The target is an endonuclease from Eubacteriales: MKYNHNKNLVSNAKELRKNMTKEERHLWYDYLRYKDIRFVRQKIIGNYIVDFYCAKASLVIELDGSQHYEDKGIEYDTQRTKYLEQCGLTVVRIPNNEINSNFNGVCDYLDNLILKSLSQLR

The starting nanobody, numbered sequentially along its chain: EVQLVESGGGLVQAGGSLRLSCAASGFTVEYHFMGWYRQAPGKQRVVVASITTPGSTNYPDSVKGRFTISRDNAKNTVYLQMNSLKPEDTAVYYCAKLLGASGEPLHWGQGTQVTVSS

The two are predicted to dock like this:
């Protein structure tokens, strides 16, 4: 059997990293990359590409208004979140307008969430 | 299994106040967008309050300044404080877990009746 399971996902993830939205760039360069725990962008998990992922905190951060959500509909998004949670991940959505207009509030929310997630290390 | 249970509705005189509660189970309120909707007889269900994951709130002009959404993350509960009630606020009020900023509801509670008498 030929190895082909991630071909389209690998290409899509690379394209998304090249073409991050304004809000994705803001969160990444002005917050996430400065954290003392490692986040990665556009991580492939199963059959899904997630916006931001931290293995140590078991955390997925999704920006609402990203390319992944607006094109796929409610059932896809529900199934995706259910799958990620079944993998033991906490999935949170942050609205794009909060990145633009309440960035410090987003950072405070995420700081608290990361702290809670790390305090429950397995 | 996601469950939302509204309470606190009832009959109140115009100008009065009510506080609605929405007890959630099967998910963590803090990680989701939440909203309150209402449906007056013969009308469509419309949003009257929403709260985002970081805690920002939004209201239509018809209730702004009178209604306040809040949450108690420790109790996994969402509230709607309704002040200066008017007869036109009479409706069934529903708590909803929302998909995201689009405001698309994923799950509804059973609703609680609010009746405002003149």
């Amino acid at each position: 059997m030929k190895y082909n399971h991630n071909k389209n996902l690998v290409s899509n993830a690379k394209e998304l990293r090249k073409n991050m939205t304004k809000e994705e760039r803001h969160l990444w360069y002005d917050y996430l990359r400065y954290k003392d725990i490692r986040f990665v962008r556009q991580k492939i998990i199963g059959n899904y590409i997630v916006d931001f992922y931290c293995a140590k905190a078991s955390l997925v951060i999704e920006l609402d208004g990203s390319q992944h959500y607006e094109d796929k509909g409610i059932e896809y998004d529900t199934q995706r979140t259910k799958y990620l949670e079944q993998c033991g991940l906490t999935v949170v959505r942050i609205p794009n307008n909060e990145i633009n207009s309440n960035f410090n509030g987003v950072c405070d929310y995420l700081d608290n969430l990361i702290l809670k997630s790390l305090s429950q290390l397995r | 299994e996601v469950q939302l249970v509204e309470s606190g509705g009832g009959l109140v005189q115009a100008g009065g106040s009510l506080r609605l509660s929405c007890a959630a189970s099967g998910f963590t309120v803090e990680y989701h967008f939440m909203g309150w909707y209402r449906q007056a007889p013969g009308k469509q269900r419309v949003v009257v309050a929403s709260i985002t994951t970081p805690g920002s709130t939004n209201y239509p002009d018809s209730v702004k300044g009178r209604f306040t959404i809040s949450r108690d993350n420790a109790k996994n509960t969402v509230y709607l404080q309704m002040n200066s009630l008017k007869p036109e606020d009479t409706a069934v009020y529903y708590c909803a877990k929302l998909l995201g900023a689009s405001g698309e509801p994923l799950h509804w509670g059973q609703g609680t009746q609010v009746t405002v008498s003149s």

All structures and binding effects here are computed predictions, not experimental findings.

## Variant 1: Ser102 and Glu104

The binder's CDR3 takes glycine in place of Ser102, which grazes target Asp64, and serine in place of Glu104, which rests on target Ile74. Predicted affinity sinks far below that of the starting design, which remains the current lead. Gly102 still grazes Asp64, but Ser104 loses Ile74, a plausible cost.

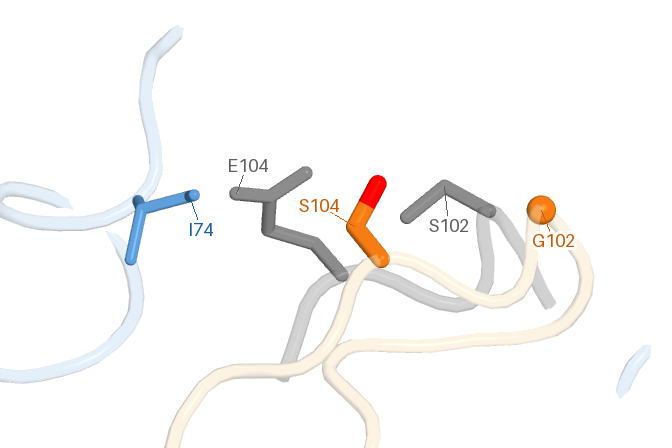
Ser104 and Gly102 near target Ile74, with old side chains gray, new ones orange and target residues blue. The close-ups each come from a single predicted structure, whose polar contacts are dashed; the text counts only contacts that most of the models share.

## Variant 2: Phe33 and Thr53

Histidine goes in place of Phe33, which lies against target Arg93 and Pro95, and asparagine in place of Thr53, which touches target Tyr109 and hydrogen-bonds to Arg93's backbone. The binder is predicted to attach less firmly. Asn53 keeps threonine's contacts, but His33 only skims Pro95, so lost aromatic packing may be responsible.

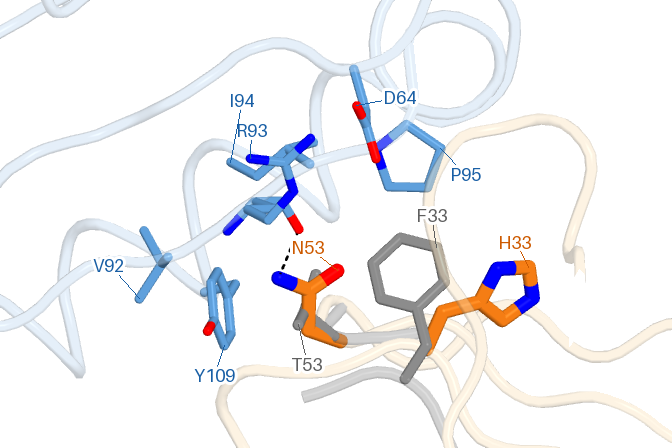
Asn53 and His33 with target Arg93, Pro95 and Tyr109.

## Variant 3: Tyr31 and Glu104

Histidine in place of Tyr31 alters a contact with target Thr90, Val92 and Leu113, and leucine in place of Glu104 alters one with Ile74. Modeled binding ranks far below the current lead. No reliable pose emerges to explain why.

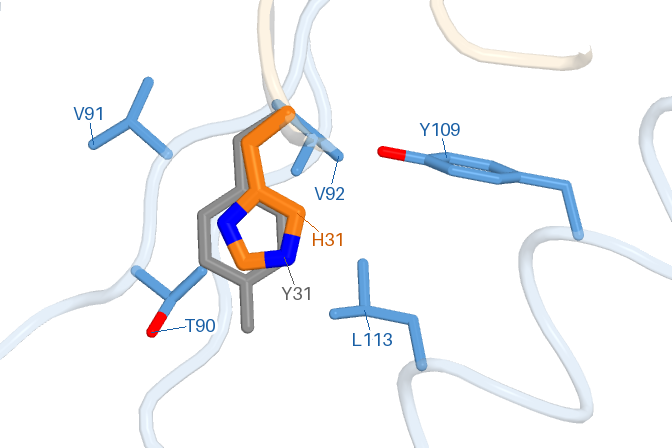
His31 laid onto the earlier pose, near target Thr90, Val92 and Leu113.

## Variant 4: Thr53 and Pro54

CDR2 takes glutamate in place of Thr53, beside target Arg93 and Tyr109, and isoleucine in place of Pro54, against target Glu98 and Val106. As modeled, the pair greatly impairs binding. The pose is uncertain, though larger side chains may fit poorly here.

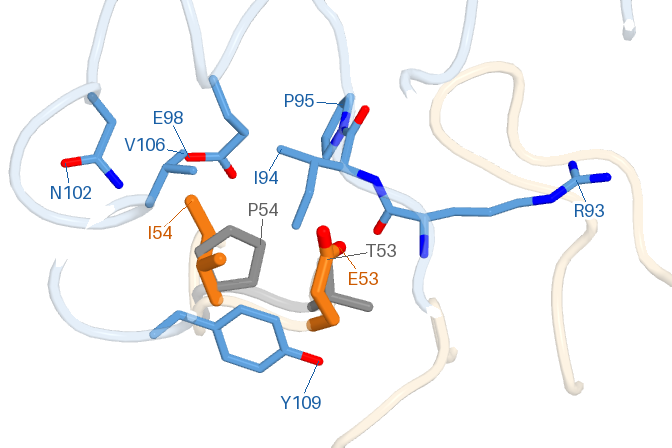
Glu53 and Ile54 laid onto the earlier pose, near target Glu98, Val106 and Tyr109.

## Variant 5: Tyr31 and Thr53

Alanine goes in place of Tyr31, which covers target Thr90, Val92 and Leu113, and proline in place of Thr53, which bonds to target Arg93's backbone. This binder is expected to bind more avidly, and becomes the current lead.

Ala31 makes only light contact, while Pro53 gives up the hydrogen bond and sits against target Val92 and Tyr109. Binder Thr28 and Asn73 now reach target Lys116, and binder Lys97 forms a salt bridge with target Glu85. A smaller side chain and a rigid, nonpolar ring may together let the nanobody settle differently.

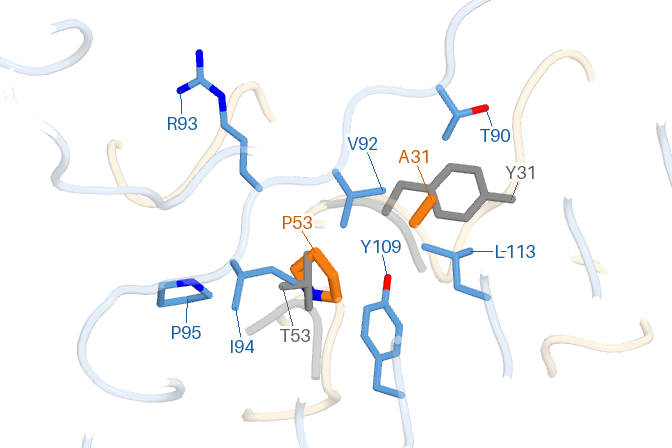
Ala31 and Pro53 with target Val92, Tyr109 and Leu113.

## Variant 6: Phe33 and Pro54

Glutamate goes in place of Phe33, which contacts target Arg93 and Pro95, and phenylalanine in place of Pro54, now against target Ile94 and Glu98. The computed interaction loses strength against the current lead. Phe54 adds target Val106 and Tyr109, but Glu33 finds no stable partner, a loss that may outweigh the gain.

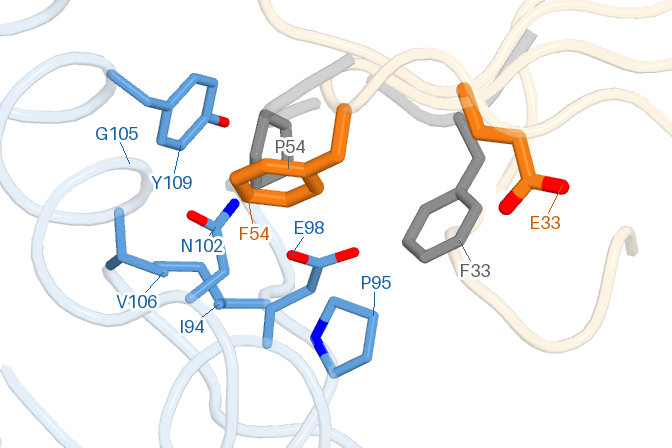
Phe54 and Glu33 with target Pro95, Val106 and Tyr109.

## Variant 7: Pro54, Leu99 and Ala101

Lysine goes in place of both Pro54 and Leu99, and arginine in place of Ala101. On the target, the proline touches Ile94 and Glu98, the leucine Asp77 and Arg93, and the alanine's backbone Asp64. Predicted affinity falls far below the current lead. Despite those acidic neighbors, the added positive charges yield no dependable pose, leaving the cause open.

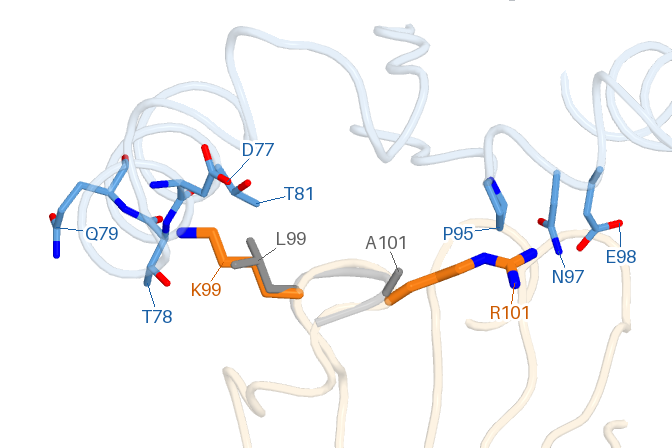
Lys99 and Arg101 laid onto the earlier pose, near target Asp77, Pro95 and Glu98.

## Variant 8: Thr28 and Pro53

Serine goes in place of Thr28, which touches target Lys116, and threonine in place of Pro53, against target Val92 and Tyr109. The binder is predicted to attach much less firmly. Thr53 regains its bond to target Arg93, but Ser28 and binder Asn73 lose Lys116, and the bridge to target Glu85 breaks. That hydrogen bond seems worth less than the contacts surrendered.

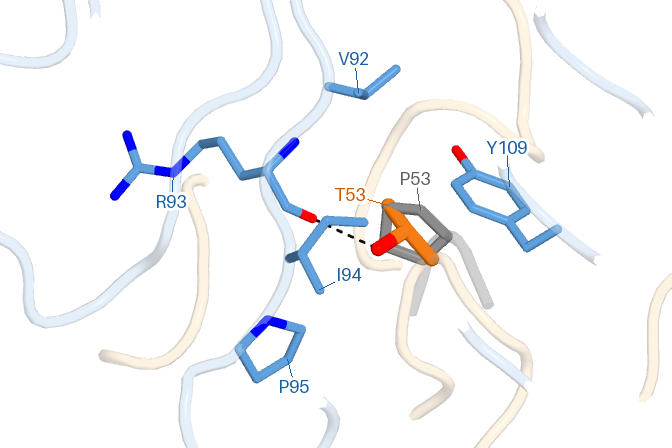
Thr53 with target Val92, Arg93 and Tyr109.

## Variant 9: Pro53 and Leu99

Asparagine goes in place of Pro53, on target Val92 and Tyr109, and tyrosine in place of Leu99, on target Asp77 and Arg93. Expected binding ranks far below the current lead. Without a trustworthy pose, neither mutation can be singled out.

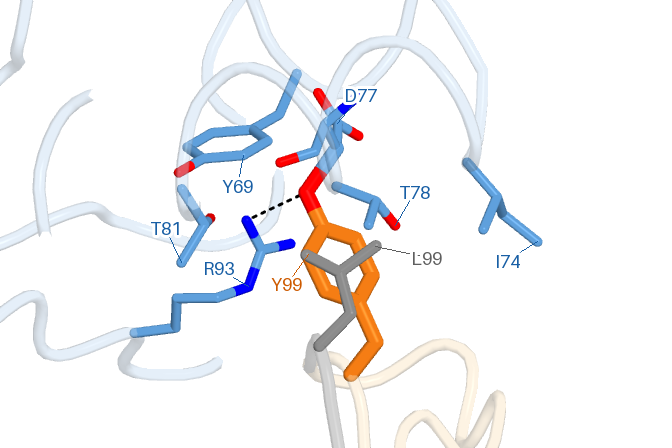
Tyr99 with target Ile74, Asp77 and Arg93.

## Variant 10: Glu30, Thr52 and Gly100

Phenylalanine goes in place of Glu30, which salt-bridges target Lys116, and histidine in place of Thr52, which contacts target Pro95 and Glu98. Aspartate goes in place of Gly100, which brushes target Asp64 and Arg93. As modeled, the trio enhances binding, making this the current lead.

Phe30 keeps a backbone bond to target Tyr109 and spreads over Tyr109, Asn112 and Leu113, while His52 preserves threonine's contacts. Aromatic packing along this helix may outweigh the repulsion Asp100 faces from target Asp64 and Asp77.

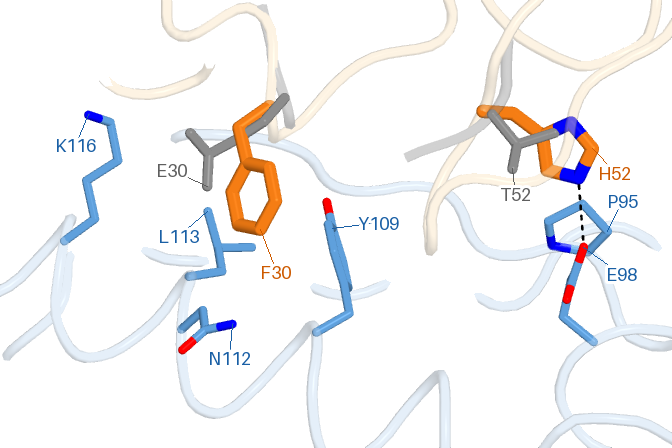
Phe30 and His52 with target Glu98, Tyr109 and Leu113.

## Variant 11: Phe30 and Pro54

Glutamate returns in place of Phe30, on target Tyr109, Asn112 and Leu113, with leucine in place of Pro54, on target Glu98, Gly105, Val106 and Tyr109. The predicted interaction is far weaker than the current lead's. No pose is dependable, but disturbing two contacts with one helix is a plausible cause.

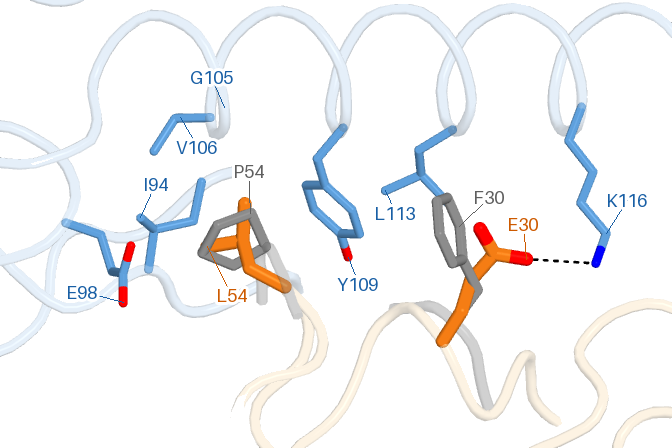
Leu54 and Glu30 with target Val106, Tyr109 and Lys116.

## Variant 12: Pro54 and Ala101

Leucine goes in place of both Pro54, nestled by target Gly105 and Val106, and Ala101, now scarcely touching target Asp64. Computed affinity drops far below the current lead. Leu101 reaches target Pro95, but Leu54 loses Gly105, binder Phe33 loses its packing, and binder His52 loses its bond to target Glu98. Bulk at position 54 may displace these neighbors.

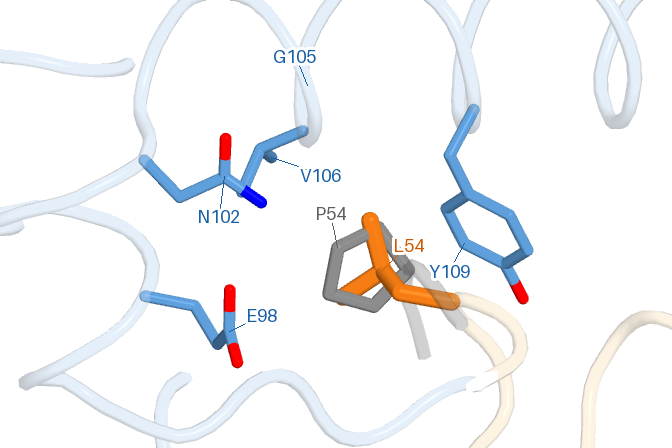
Leu54 with target Glu98, Gly105 and Val106.

## Variant 13: Asp100 and Ala101

Glycine returns in place of Asp100, near target Asp64 and Asp77, with leucine in place of Ala101, which grazes Asp64. The binder is predicted to attach more firmly and becomes the current lead.

Leu101 lies against target Asp64 and Pro95, and its backbone hydrogen-bonds to Asp64. Relief of charge repulsion and added packing may both help. The result also suggests that Leu54 is the liability in variant 12.

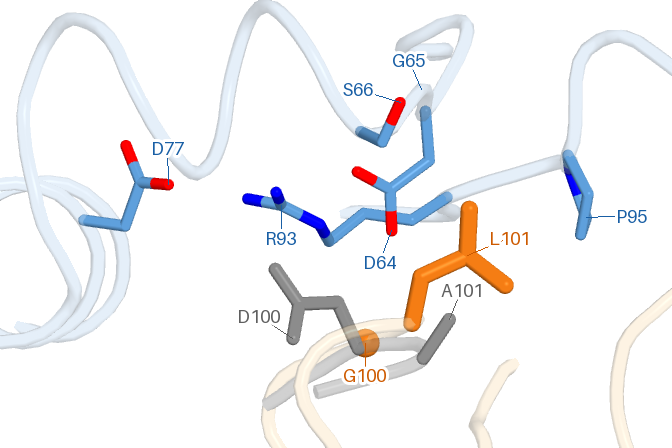
Leu101 and Gly100 with target Asp64, Asp77 and Pro95.

## Variant 14: Ala31 and Pro53

Tyrosine goes in place of Ala31, which skims the target around Val92, and asparagine in place of Pro53, on target Val92 and Tyr109. Predicted binding ranks far below the current lead. Tyr31 meets target Asn112 and Leu113, while Asn53 hydrogen-bonds to Tyr109 but loses Val92. This largely nonpolar patch seems to prefer the compact alanine and proline pair.

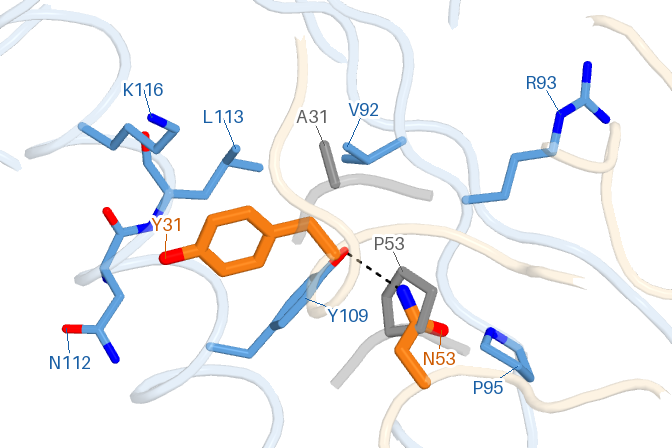
Tyr31 and Asn53 with target Val92, Tyr109 and Leu113.

## Variant 15: Pro54 and Ser102

Leucine goes in place of Pro54, by target Gly105 and Val106, and tryptophan in place of Ser102, now on target Ile74. As modeled, they severely impair binding. The pose is unresolved, although the result matches the other variants that replace Pro54.

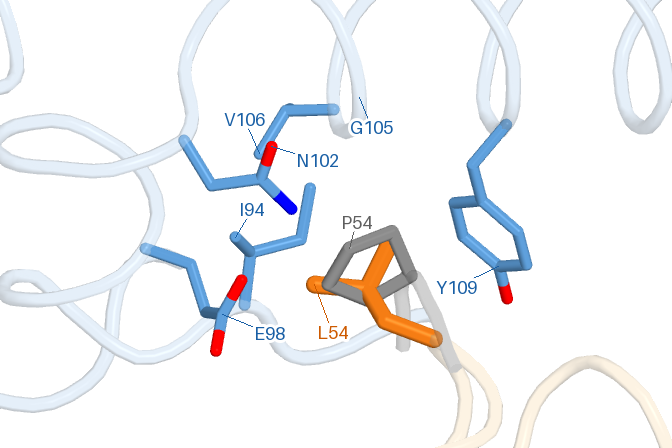
Leu54 with target Gly105, Val106 and Tyr109.

## Variant 16: Leu99 and Leu106

Threonine goes in place of Leu99, which contacts target Asp77 and Arg93, and asparagine in place of Leu106, on target Thr78. The binder is expected to bind far less avidly than the current lead. Neither new residue holds a contact, and binder Leu101 loses target Pro95 and its bond to Asp64. The two leucines probably help brace CDR3.

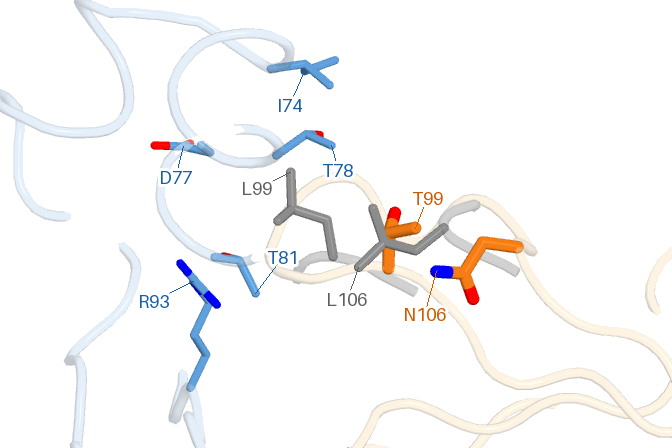
Thr99 and Asn106 with target Asp77, Thr78 and Arg93.

## Variant 17: Phe30 and His32

Tryptophan goes in place of Phe30, on target Tyr109, Asn112 and Leu113, and arginine in place of His32, which brushes target Glu85, Thr90 and Val91. The computed interaction loses strength against the current lead. Trp30 adds target Lys116 as binder Asn73 loses it, and Arg32 salt-bridges Glu85. These contacts do not readily explain the decline.

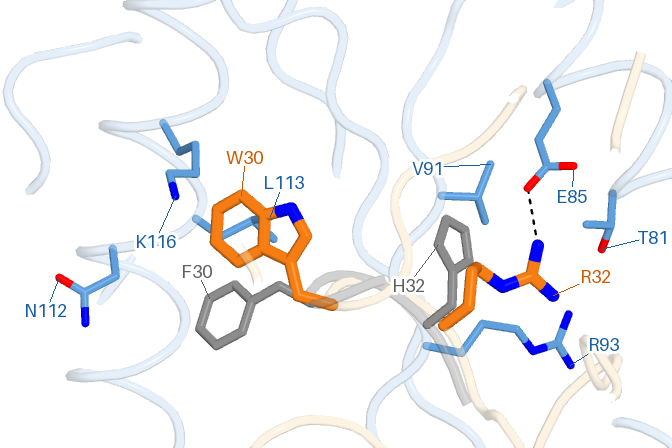
Trp30 and Arg32 with target Glu85, Leu113 and Lys116.

## What this target wants

Variant 13 is the best overall, with predicted binding far above the start. It carries forward Phe30, Ala31, His52, Pro53 and Leu101: EVQLVESGGGLVQAGGSLRLSCAASGFTVFAHFMGWYRQAPGKQRVVVASIHPPGSTNYPDSVKGRFTISRDNAKNTVYLQMNSLKPEDTAVYYCAKLLGLSGEPLHWGQGTQVTVSS

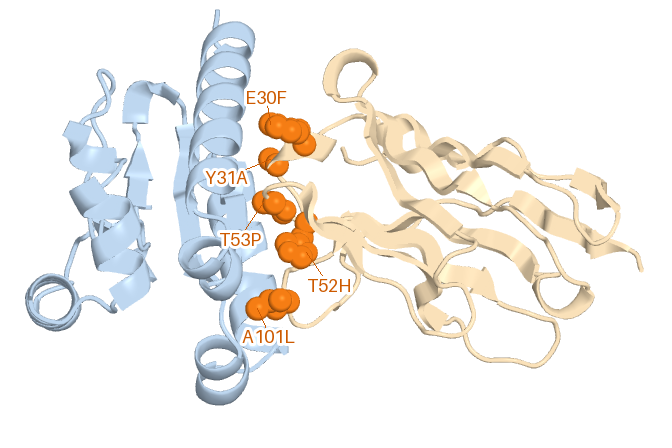
The final complex, with the target pale blue, the binder pale orange and side chains that differ from the start as orange spheres.

The predictions favor phenylalanine at binder position 30 against the target's Tyr109 helix, a small residue at 31 paired with proline at 53, and another proline at 54. They also favor keeping Phe33 over target Arg93 and Pro95, with hydrogen-bond donors at 52 and 56 facing target Glu98. In CDR3, the preferred design has leucines at 99, 101 and 106, Lys97 paired with target Glu85, and Glu104 on target Ile74.

They disfavor bulk at binder position 54, polar replacements at 33, 53, 99 and 106, and probably negative charge at 100. Because every variant combines mutations, each single-position preference remains an inference.